The target is a negative transcriptional regulator of a copper transport operon from Gammaproteobacteria, possibly just one domain of it.

Target sequence: MQLSEFELEVISLLWKLEESTAPELHKEIIKDKDVTYSTVKTIIDRLEKKAAIKRIKNYGRTIVYAPAVKQESLQKPMIKKFIEKVCAGNPRLLLNHLMEDEKLSDDDIAYLQSIINKRK

The starting design is a 91-residue minibinder: SEEEEEVEEFDEETLRAIIRQIRPLRKLQFGGFMSEDEMRKAIKILRRKRGRKELLLAILRLARAGQRGASPEEIKERLDDIMEVIEEYGQ

Folding the sequences together gives this model.
């Protein structure tokens, strides 16, 4: 599942709120961003079409949404991609730059060594 | 010229790819954001000596936390560590 940056922003708010409505989500988002209700509703409709959020109940004509996917489920592939980019670099160079720093723990060193071994 | 020793050990394209992956991770946390200026500052830090070790260590620790399957809260903390380094050393 791939979500746009604005889709991620909306679902991240929904993870925080646990459940919400389109007007409530819009009200929270406009605190930091100049967007219309129509724009937010379009994003909500896209998230629903992607099965990232779901309708859980109605209060009259007001739809209440909840997340349909866990934050960890979206985070894992993004973290994997991040790790792949770090490993595609030069991990021995990371080790050389960091070895002079007394802040490195044994766990940090072991992880660097595991990255180096994976590239082989 | 006034180049500072870090010659060819990091491909700029690889560095940009690493930094580019941080932005969507920030967006998974509500209120998380990484501007184009912050991305440019991160690249600048990685190309010079001042702050480079701190940023590389923060990047490594995010990757390590992710490899361990750390919670979203710990991933947020590692991302915040990265942003703090960028703010401290980015000017």
């Amino acid at each position: 599942m791939q979500l746009s940056e604005f889709e991620l922003e909306v679902i991240s708010l929904l993870w925080k709120l646990e459940e919400s409505t389109a007007p409530e989500l819009h009200k929270e988002i406009i605190k930091d961003k100049d967007v219309t209700y129509s724009t937010v509703k379009t994003i909500i409709d896209r998230l629903e079409k992607k099965a990232a959020i779901k309708r859980i109940k109605n209060y009259g004509r007001t739809i209440v949404y909840a997340p349909a996917v866990k934050q960890e489920s979206l985070q894992k592939p993004m973290i994997k991609k991040f790790i792949e980019k770090v490993c595609a670099g030069n991990p021995r160079l990371l080790l050389n730059h960091l070895m002079e720093d007394e802040k490195l723990s044994d766990d940090d060193i072991a992880y660097l060594q595991s990255i180096i071994n994976k590239r082989k | 010229s006034e180049e500072e020793e870090e010659v060819e050990e990091f491909d700029e394209e690889t560095l940009r790819a690493i930094i580019r992956q941080i932005r969507p991770l920030r967006k998974l946390q509500f209120g998380g954001f990484m501007s184009e200026d912050e991305m440019r500052k991160a690249i600048k830090i990685l190309r010079r000596k001042r702050g480079r070790k701190e940023l590389l260590l923060a990047i490594l620790r995010l990757a390590r936390a992710g490899q361990r399957g750390a919670s979203p809260e710990e991933i947020k903390e590692r991302l915040d560590d990265i942003m703090e380094v960028i703010e401290e050393y980015g000017q």

The site is mostly helical. The target's Leu8, Met78, Ile79, Phe82, Leu94 and Tyr111 offer nonpolar surface, bordered by charged residues such as Glu5, Lys85 and Asp108. The binder meets it mainly through helices 1 and 3 and an N-terminal loop. All structures and binding effects here are model predictions, not experimental findings.

## Positions 24 and 29

Could P24M and Q29F cost the binder some of its grip? No, the predicted grip tightens. In helix 1, Pro24 touches only the target's Met78, while methionine also reaches Ser4, Glu5 and Leu8. Gln29 barely grazes the target, but phenylalanine rests against its Gln75 and Ile79. Added nonpolar contact probably helps, though the credit cannot be divided. Both mutations carry forward in the current lead.

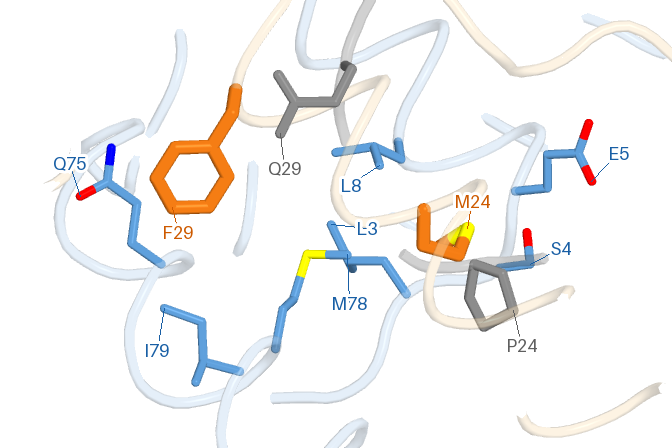
P24M and Q29F near the target's Leu8, Met78 and Ile79, with old side chains gray, new ones orange and target residues blue. Each close-up shows one of several predicted models, with close polar atoms joined by dashes; the discussion ignores those that don't recur across predictions.

## Positions 25 and 60

Does the L25Q, L60F variant outperform the current lead at binding? No, it is predicted to underperform badly, with no reliable pose. Leu25 in helix 1 normally lies against the target's Met78, Ile79 and Phe82, an oily patch that probably suits glutamine poorly. Leu60 in helix 3 meets the target's Tyr111 and Leu112, where phenylalanine may fit less well.

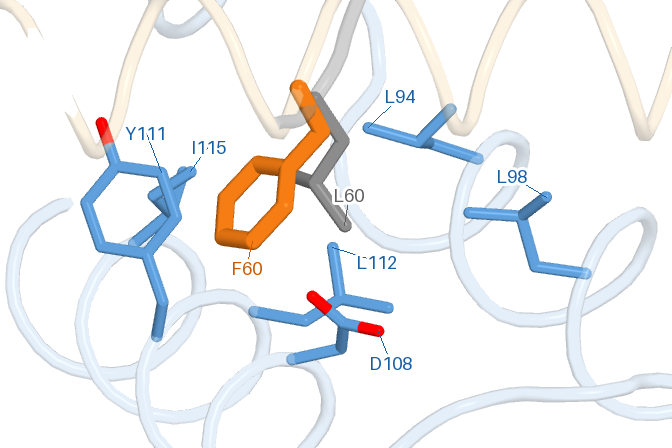
L60F overlaid on the earlier pose, near the target's Tyr111 and Leu112.

## Positions 53 and 59

Do K53G and I59L reduce binding? Yes, sharply in the prediction, which finds no convincing complex. Both lie in helix 3. Glycine cannot make Lys53's salt bridge to the target's Asp101, and it tends to destabilize helices. Leucine reshapes the side chain facing the target's Phe82. Either could be responsible.

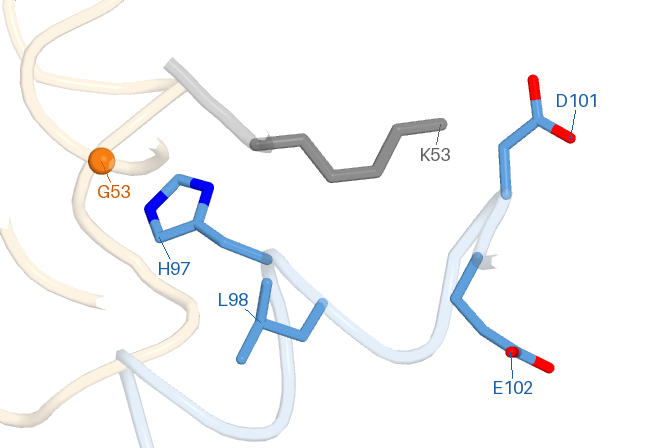
K53G overlaid on the earlier pose, near the target's Leu98 and Asp101.

## Positions 28 and 60

Suppose someone swapped in L28V and L60E. Would that be an upgrade for binding? No, a predicted downgrade, and the pose shifts. Valine in helix 1 keeps most of Leu28's partners but trades the target's Trp15 for Leu8. Glu60 leaves the target's Tyr111 and Leu112 for Leu94, and a charge is probably a poor match for this nonpolar area.

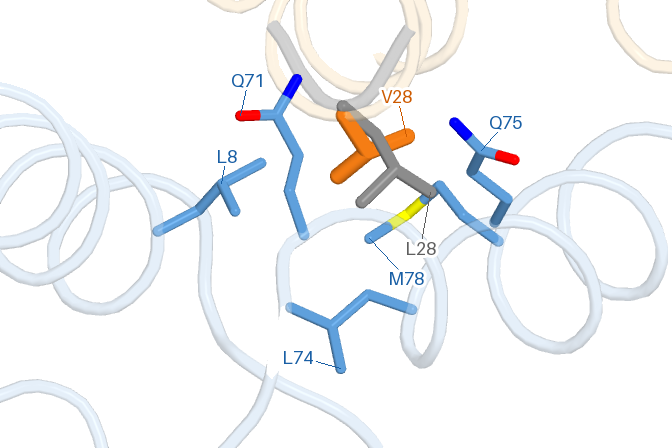
L28V near the target's Leu8, Leu74 and Met78, with the old binder overlaid on the new pose.

## Positions 8 and 66

Could E8K and G66E loosen the binder's hold? Yes, the modelled hold loosens greatly. In the loop, Glu8 has no steady partner, and lysine only brushes the target's Leu93. In helix 3, Gly66 barely reaches the target's Ile79 and Ile83, while glutamate presses against Lys80 and Ile83. Crowding is possible, but the contacts do not explain so large a loss.

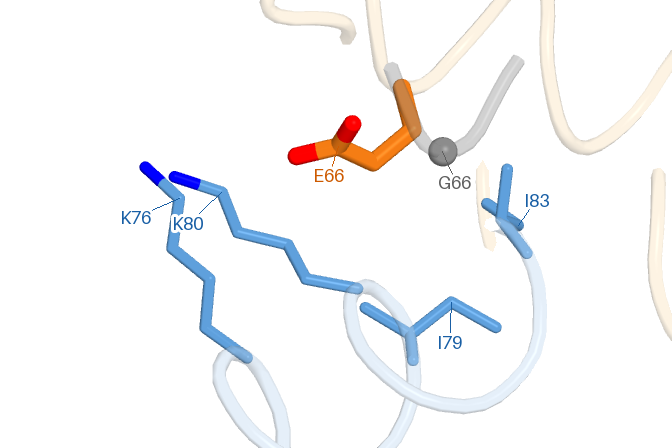
G66E beside the target's Ile79, Lys80 and Ile83.

## Positions 10 and 29

Does the F10V, F29Q variant bind better than the current lead? No, it is predicted to fall behind. The loop's Phe10 covers the target's Leu93, Leu94 and His97, whereas valine scarcely reaches Leu93. Restoring Gln29 gives a hydrogen bond to the target's Gln75 but gives up Ile79. Lost nonpolar packing is a plausible cause at both positions.

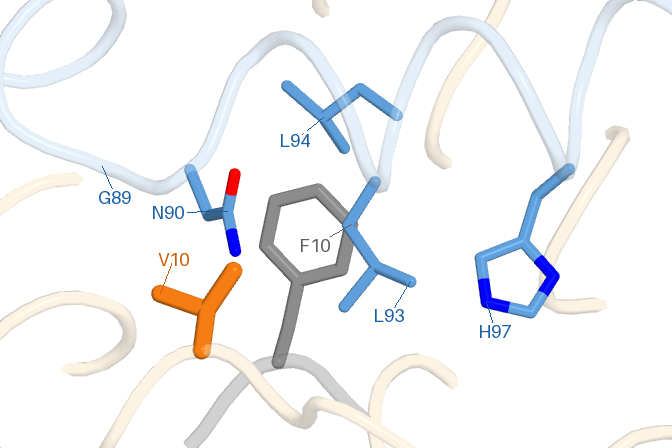
F10V near the target's Leu93, Leu94 and His97.

## Positions 21 and 67

Do Q21I and Q67A reduce binding? No, they increase predicted binding. In helix 1, isoleucine keeps Gln21's contacts with the target's Lys81, Phe82 and Lys85 and adds Met78, plausibly a better match for this greasy surface. In helix 3, alanine touches the target's Tyr111 as Gln67 did. The binder's Glu9 also gains hydrogen bonds to the target's Asn90 and His97. This variant becomes the current lead, carrying both mutations forward.

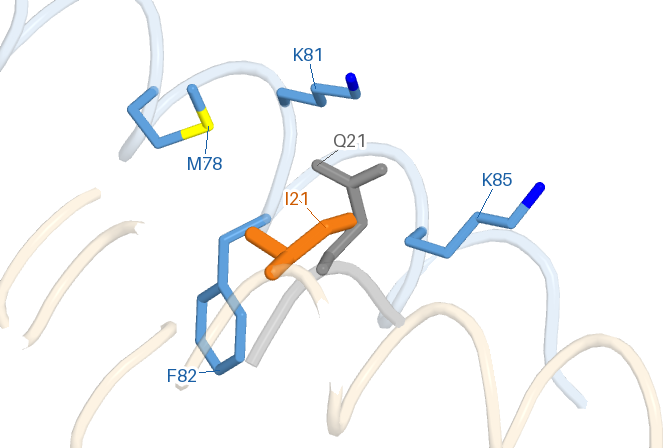
Q21I among the target's Met78, Lys81, Phe82 and Lys85.

## Positions 14 and 27

Would swapping in T14R and K27L be an upgrade? No, the model sees a downgrade. In helix 1, Thr14 leans on the target's Lys85, while arginine hydrogen-bonds to the backbone of Lys85 and Val86. Leu27 keeps Lys27's contacts with the target's Leu8 and Gln71 but exchanges Ser12 for Glu9. Removing a positive charge near that acidic residue may hurt.

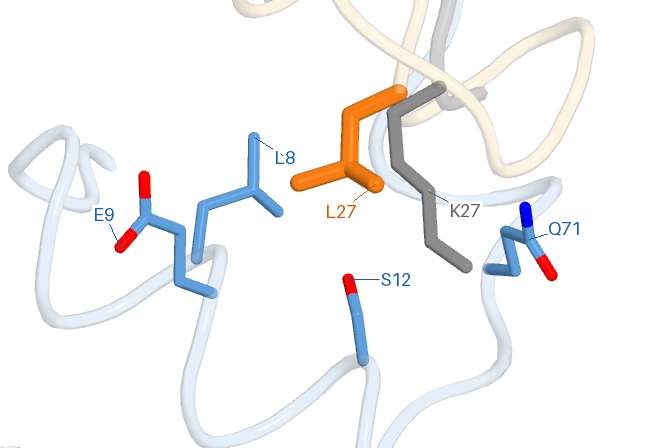
K27L near the target's Leu8, Glu9, Ser12 and Gln71.

## Positions 27 and 30

Could K27L with F30N cost the binder some grip? Yes, the predicted grip loosens severely, and no dependable pose emerges. Lys27, which lies against the target's Leu8 and Ser12, is again replaced. Phe30, also in helix 1, has no steady target contact, so any harm from asparagine may come through the binder's own fold.

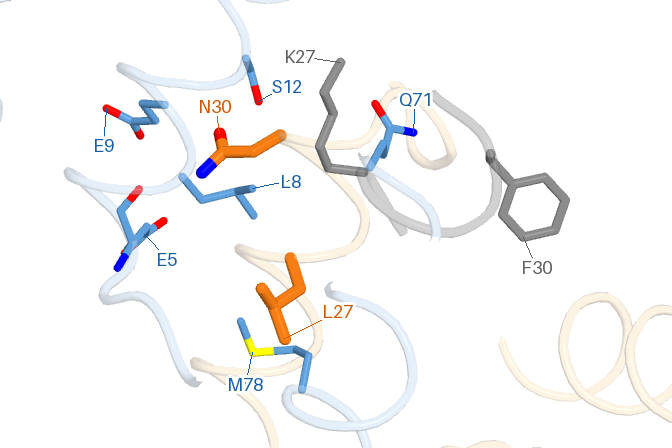
K27L and F30N overlaid on the earlier pose, near the target's Leu8, Ser12 and Gln71.

## Positions 53 and 54

Does the K53H, E54A variant outperform the current lead? No, its predicted binding is far weaker. In helix 3, Lys53 now forms salt bridges with the target's Glu100 and Asp101, and Glu54 forms one with its Lys103. Histidine hydrogen-bonds to Asp101 but is mostly uncharged, and alanine has no steady partner. Losing these charge pairs probably matters.

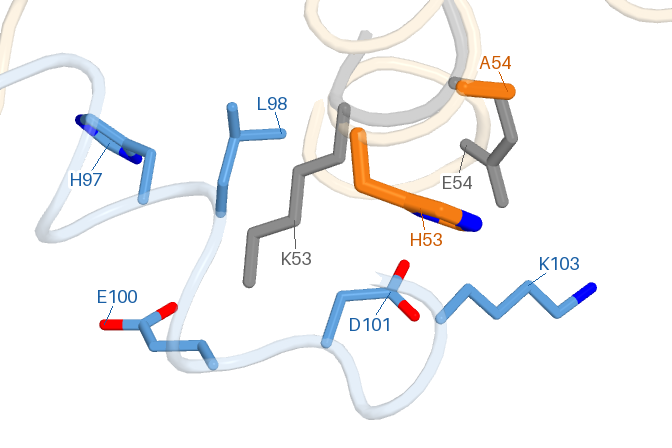
K53H and E54A near the target's Glu100, Asp101 and Lys103.

## Positions 30 and 53

Do F30N and K53H reduce binding? Yes, the computed binding drops. Asn30 only skims the target's Gln71, where Phe30 had no lasting contact. His53 touches the target's Leu98 and hydrogen-bonds to Asp101, but Lys53's salt bridges are gone, again suggesting that this acidic patch prefers a full charge.

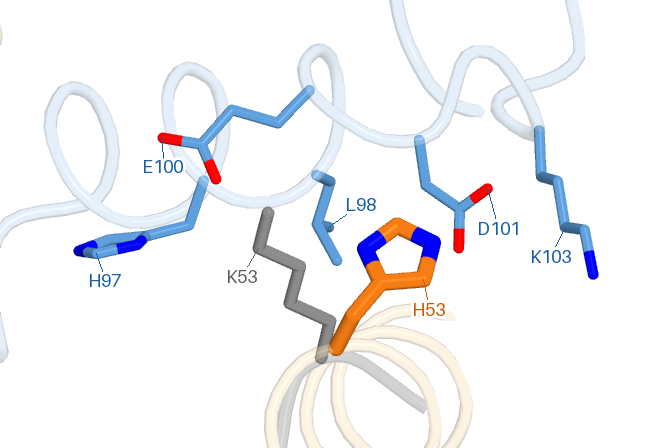
K53H near the target's Leu98, Glu100 and Asp101.

## Positions 9 and 60

Suppose E9D and L60V went in. Would binding benefit? No, this is a large predicted downgrade. The loop's Glu9 lies along the target's Leu93 and Leu94 and hydrogen-bonds to Asn90 and His97; the shorter aspartate holds none of these. Val60 meets the target's Leu93 and Leu98 instead of Tyr111 and Leu112. Both side chains may lack the reach to keep their original partners.

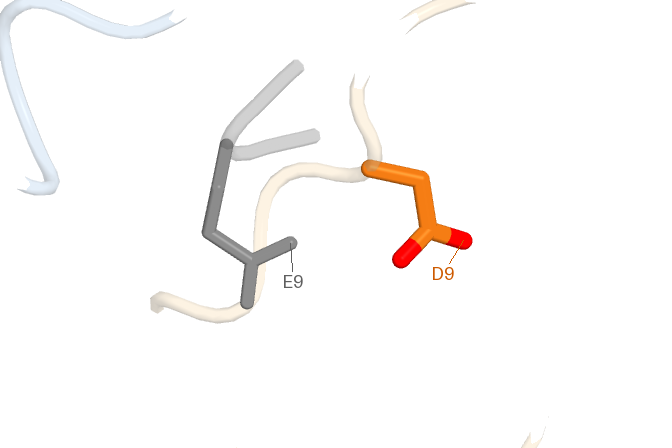
E9D with the old binder overlaid on the new pose and no target residue close enough to draw.

## Positions 14 and 53

Could T14R and K53H weaken the binder's grip? Yes, the modelled grip slackens. Arg14 keeps Thr14's contact with the target's Lys85 and adds a hydrogen bond to the Ala88 backbone. His53 stays against the target's His97 and Leu98 and hydrogen-bonds to Glu100, but makes no salt bridge. The new hydrogen bonds apparently do not make up for the lost charge pairing.

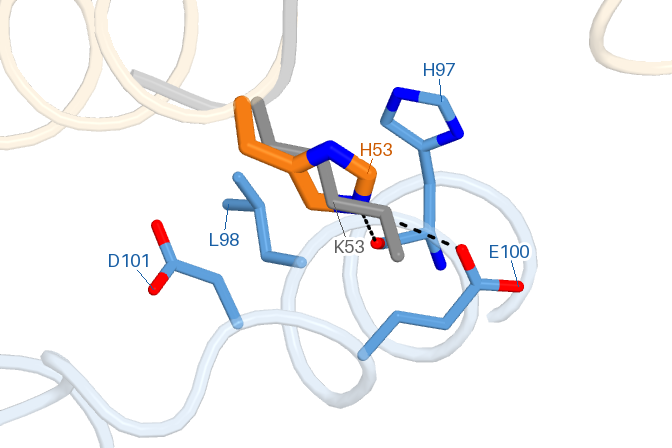
K53H beside the target's His97, Leu98, Glu100 and Asp101.

## Positions 24 and 62

Does the M24I, L62F variant outdo the current lead? No, it is predicted to do much worse, without a trustworthy pose. Branched isoleucine may not span the target's Glu5, Leu8 and Met78 as flexible Met24 does. In helix 3, Leu62 sits against the target's Phe82, where a bulkier ring might crowd the interface.

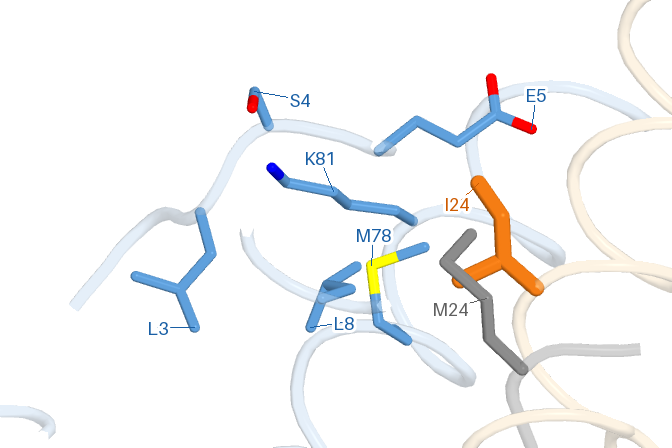
M24I overlaid on the earlier pose, near the target's Glu5, Leu8 and Met78.

## Positions 10 and 67

Do F10M and A67L reduce binding? No, predicted binding roughly holds. Met10 keeps Phe10's contacts with the target's Val86 and Gly89, trading Leu94 for Asn90. Leu67 adds the target's Ile83 and Leu112 to Ala67's contact with Tyr111. The binder's Glu9 loses contacts, so gains and losses may cancel. Neither mutation is kept.

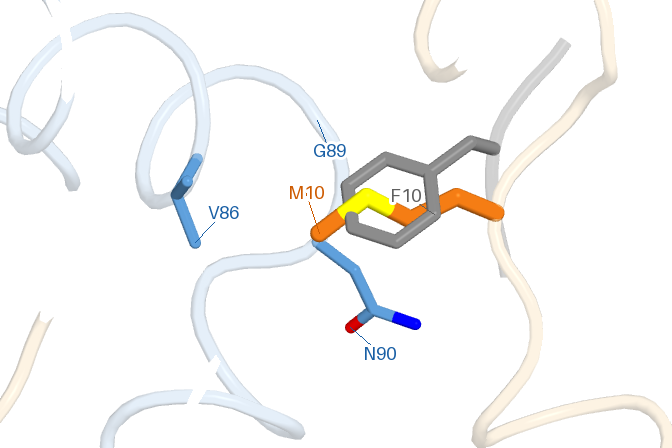
F10M near the target's Val86, Gly89 and Asn90, with the old binder overlaid on the new pose.

## Positions 10 and 64

Would F10K and R64A be an upgrade? No, a steep predicted downgrade, with no credible pose. Lysine brings a charge to where Phe10 meets the target's Val86 and Leu94, probably a poor fit. In helix 3, alanine cannot replace Arg64's salt bridge to the target's Asp108 or its packing against Asp107 and Tyr111.

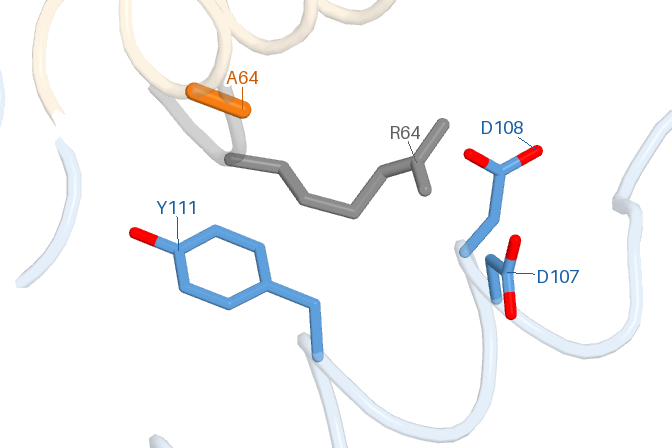
R64A overlaid on the earlier pose, near the target's Asp107, Asp108 and Tyr111.

## What the target wants

The best design combines Q21I, P24M, Q29F and Q67A. It has a confidently modelled interface and is predicted to bind far better than the starting design.

Final sequence: SEEEEEVEEFDEETLRAIIRIIRMLRKLFFGGFMSEDEMRKAIKILRRKRGRKELLLAILRLARAGARGASPEEIKERLDDIMEVIEEYGQ

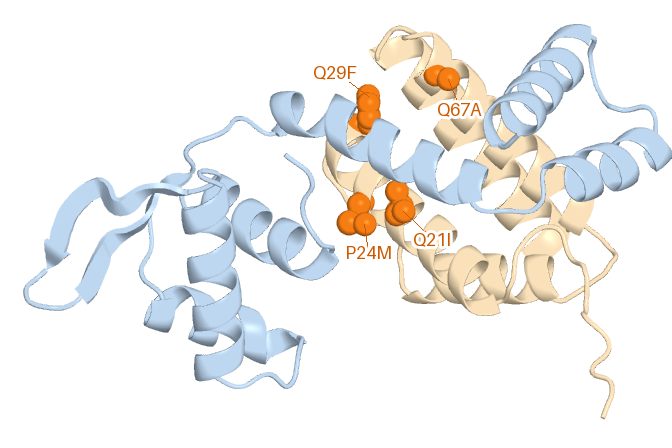
The final complex, with the target pale blue, the binder pale orange and side chains changed from the start as orange spheres.

Every mutation came paired with another, so single-position preferences are inferences. The predictions favor a nonpolar face on helix 1, with the binder's Ile21, Met24, Leu25, Leu28 and Phe29 covering the target's Leu8, Met78, Ile79 and Phe82. In helix 3, they favor the binder's Ile59 and Leu62 against the target's Phe82, and Leu60 against its Tyr111 and Leu112. Binder position 10 seems to need a large nonpolar side chain, while position 67 appears to accept alanine or leucine.

Around this core, the predictions favor keeping the binder's Glu9 and Lys27, along with its charge pairs: Lys53 with the target's Glu100 and Asp101, Glu54 with Lys103, and Arg64 with Asp108. They disfavor putting polar or charged groups on the nonpolar patches, adding bulk at binder positions 60, 62 or 66, and giving up salt bridges for neutral hydrogen bonds.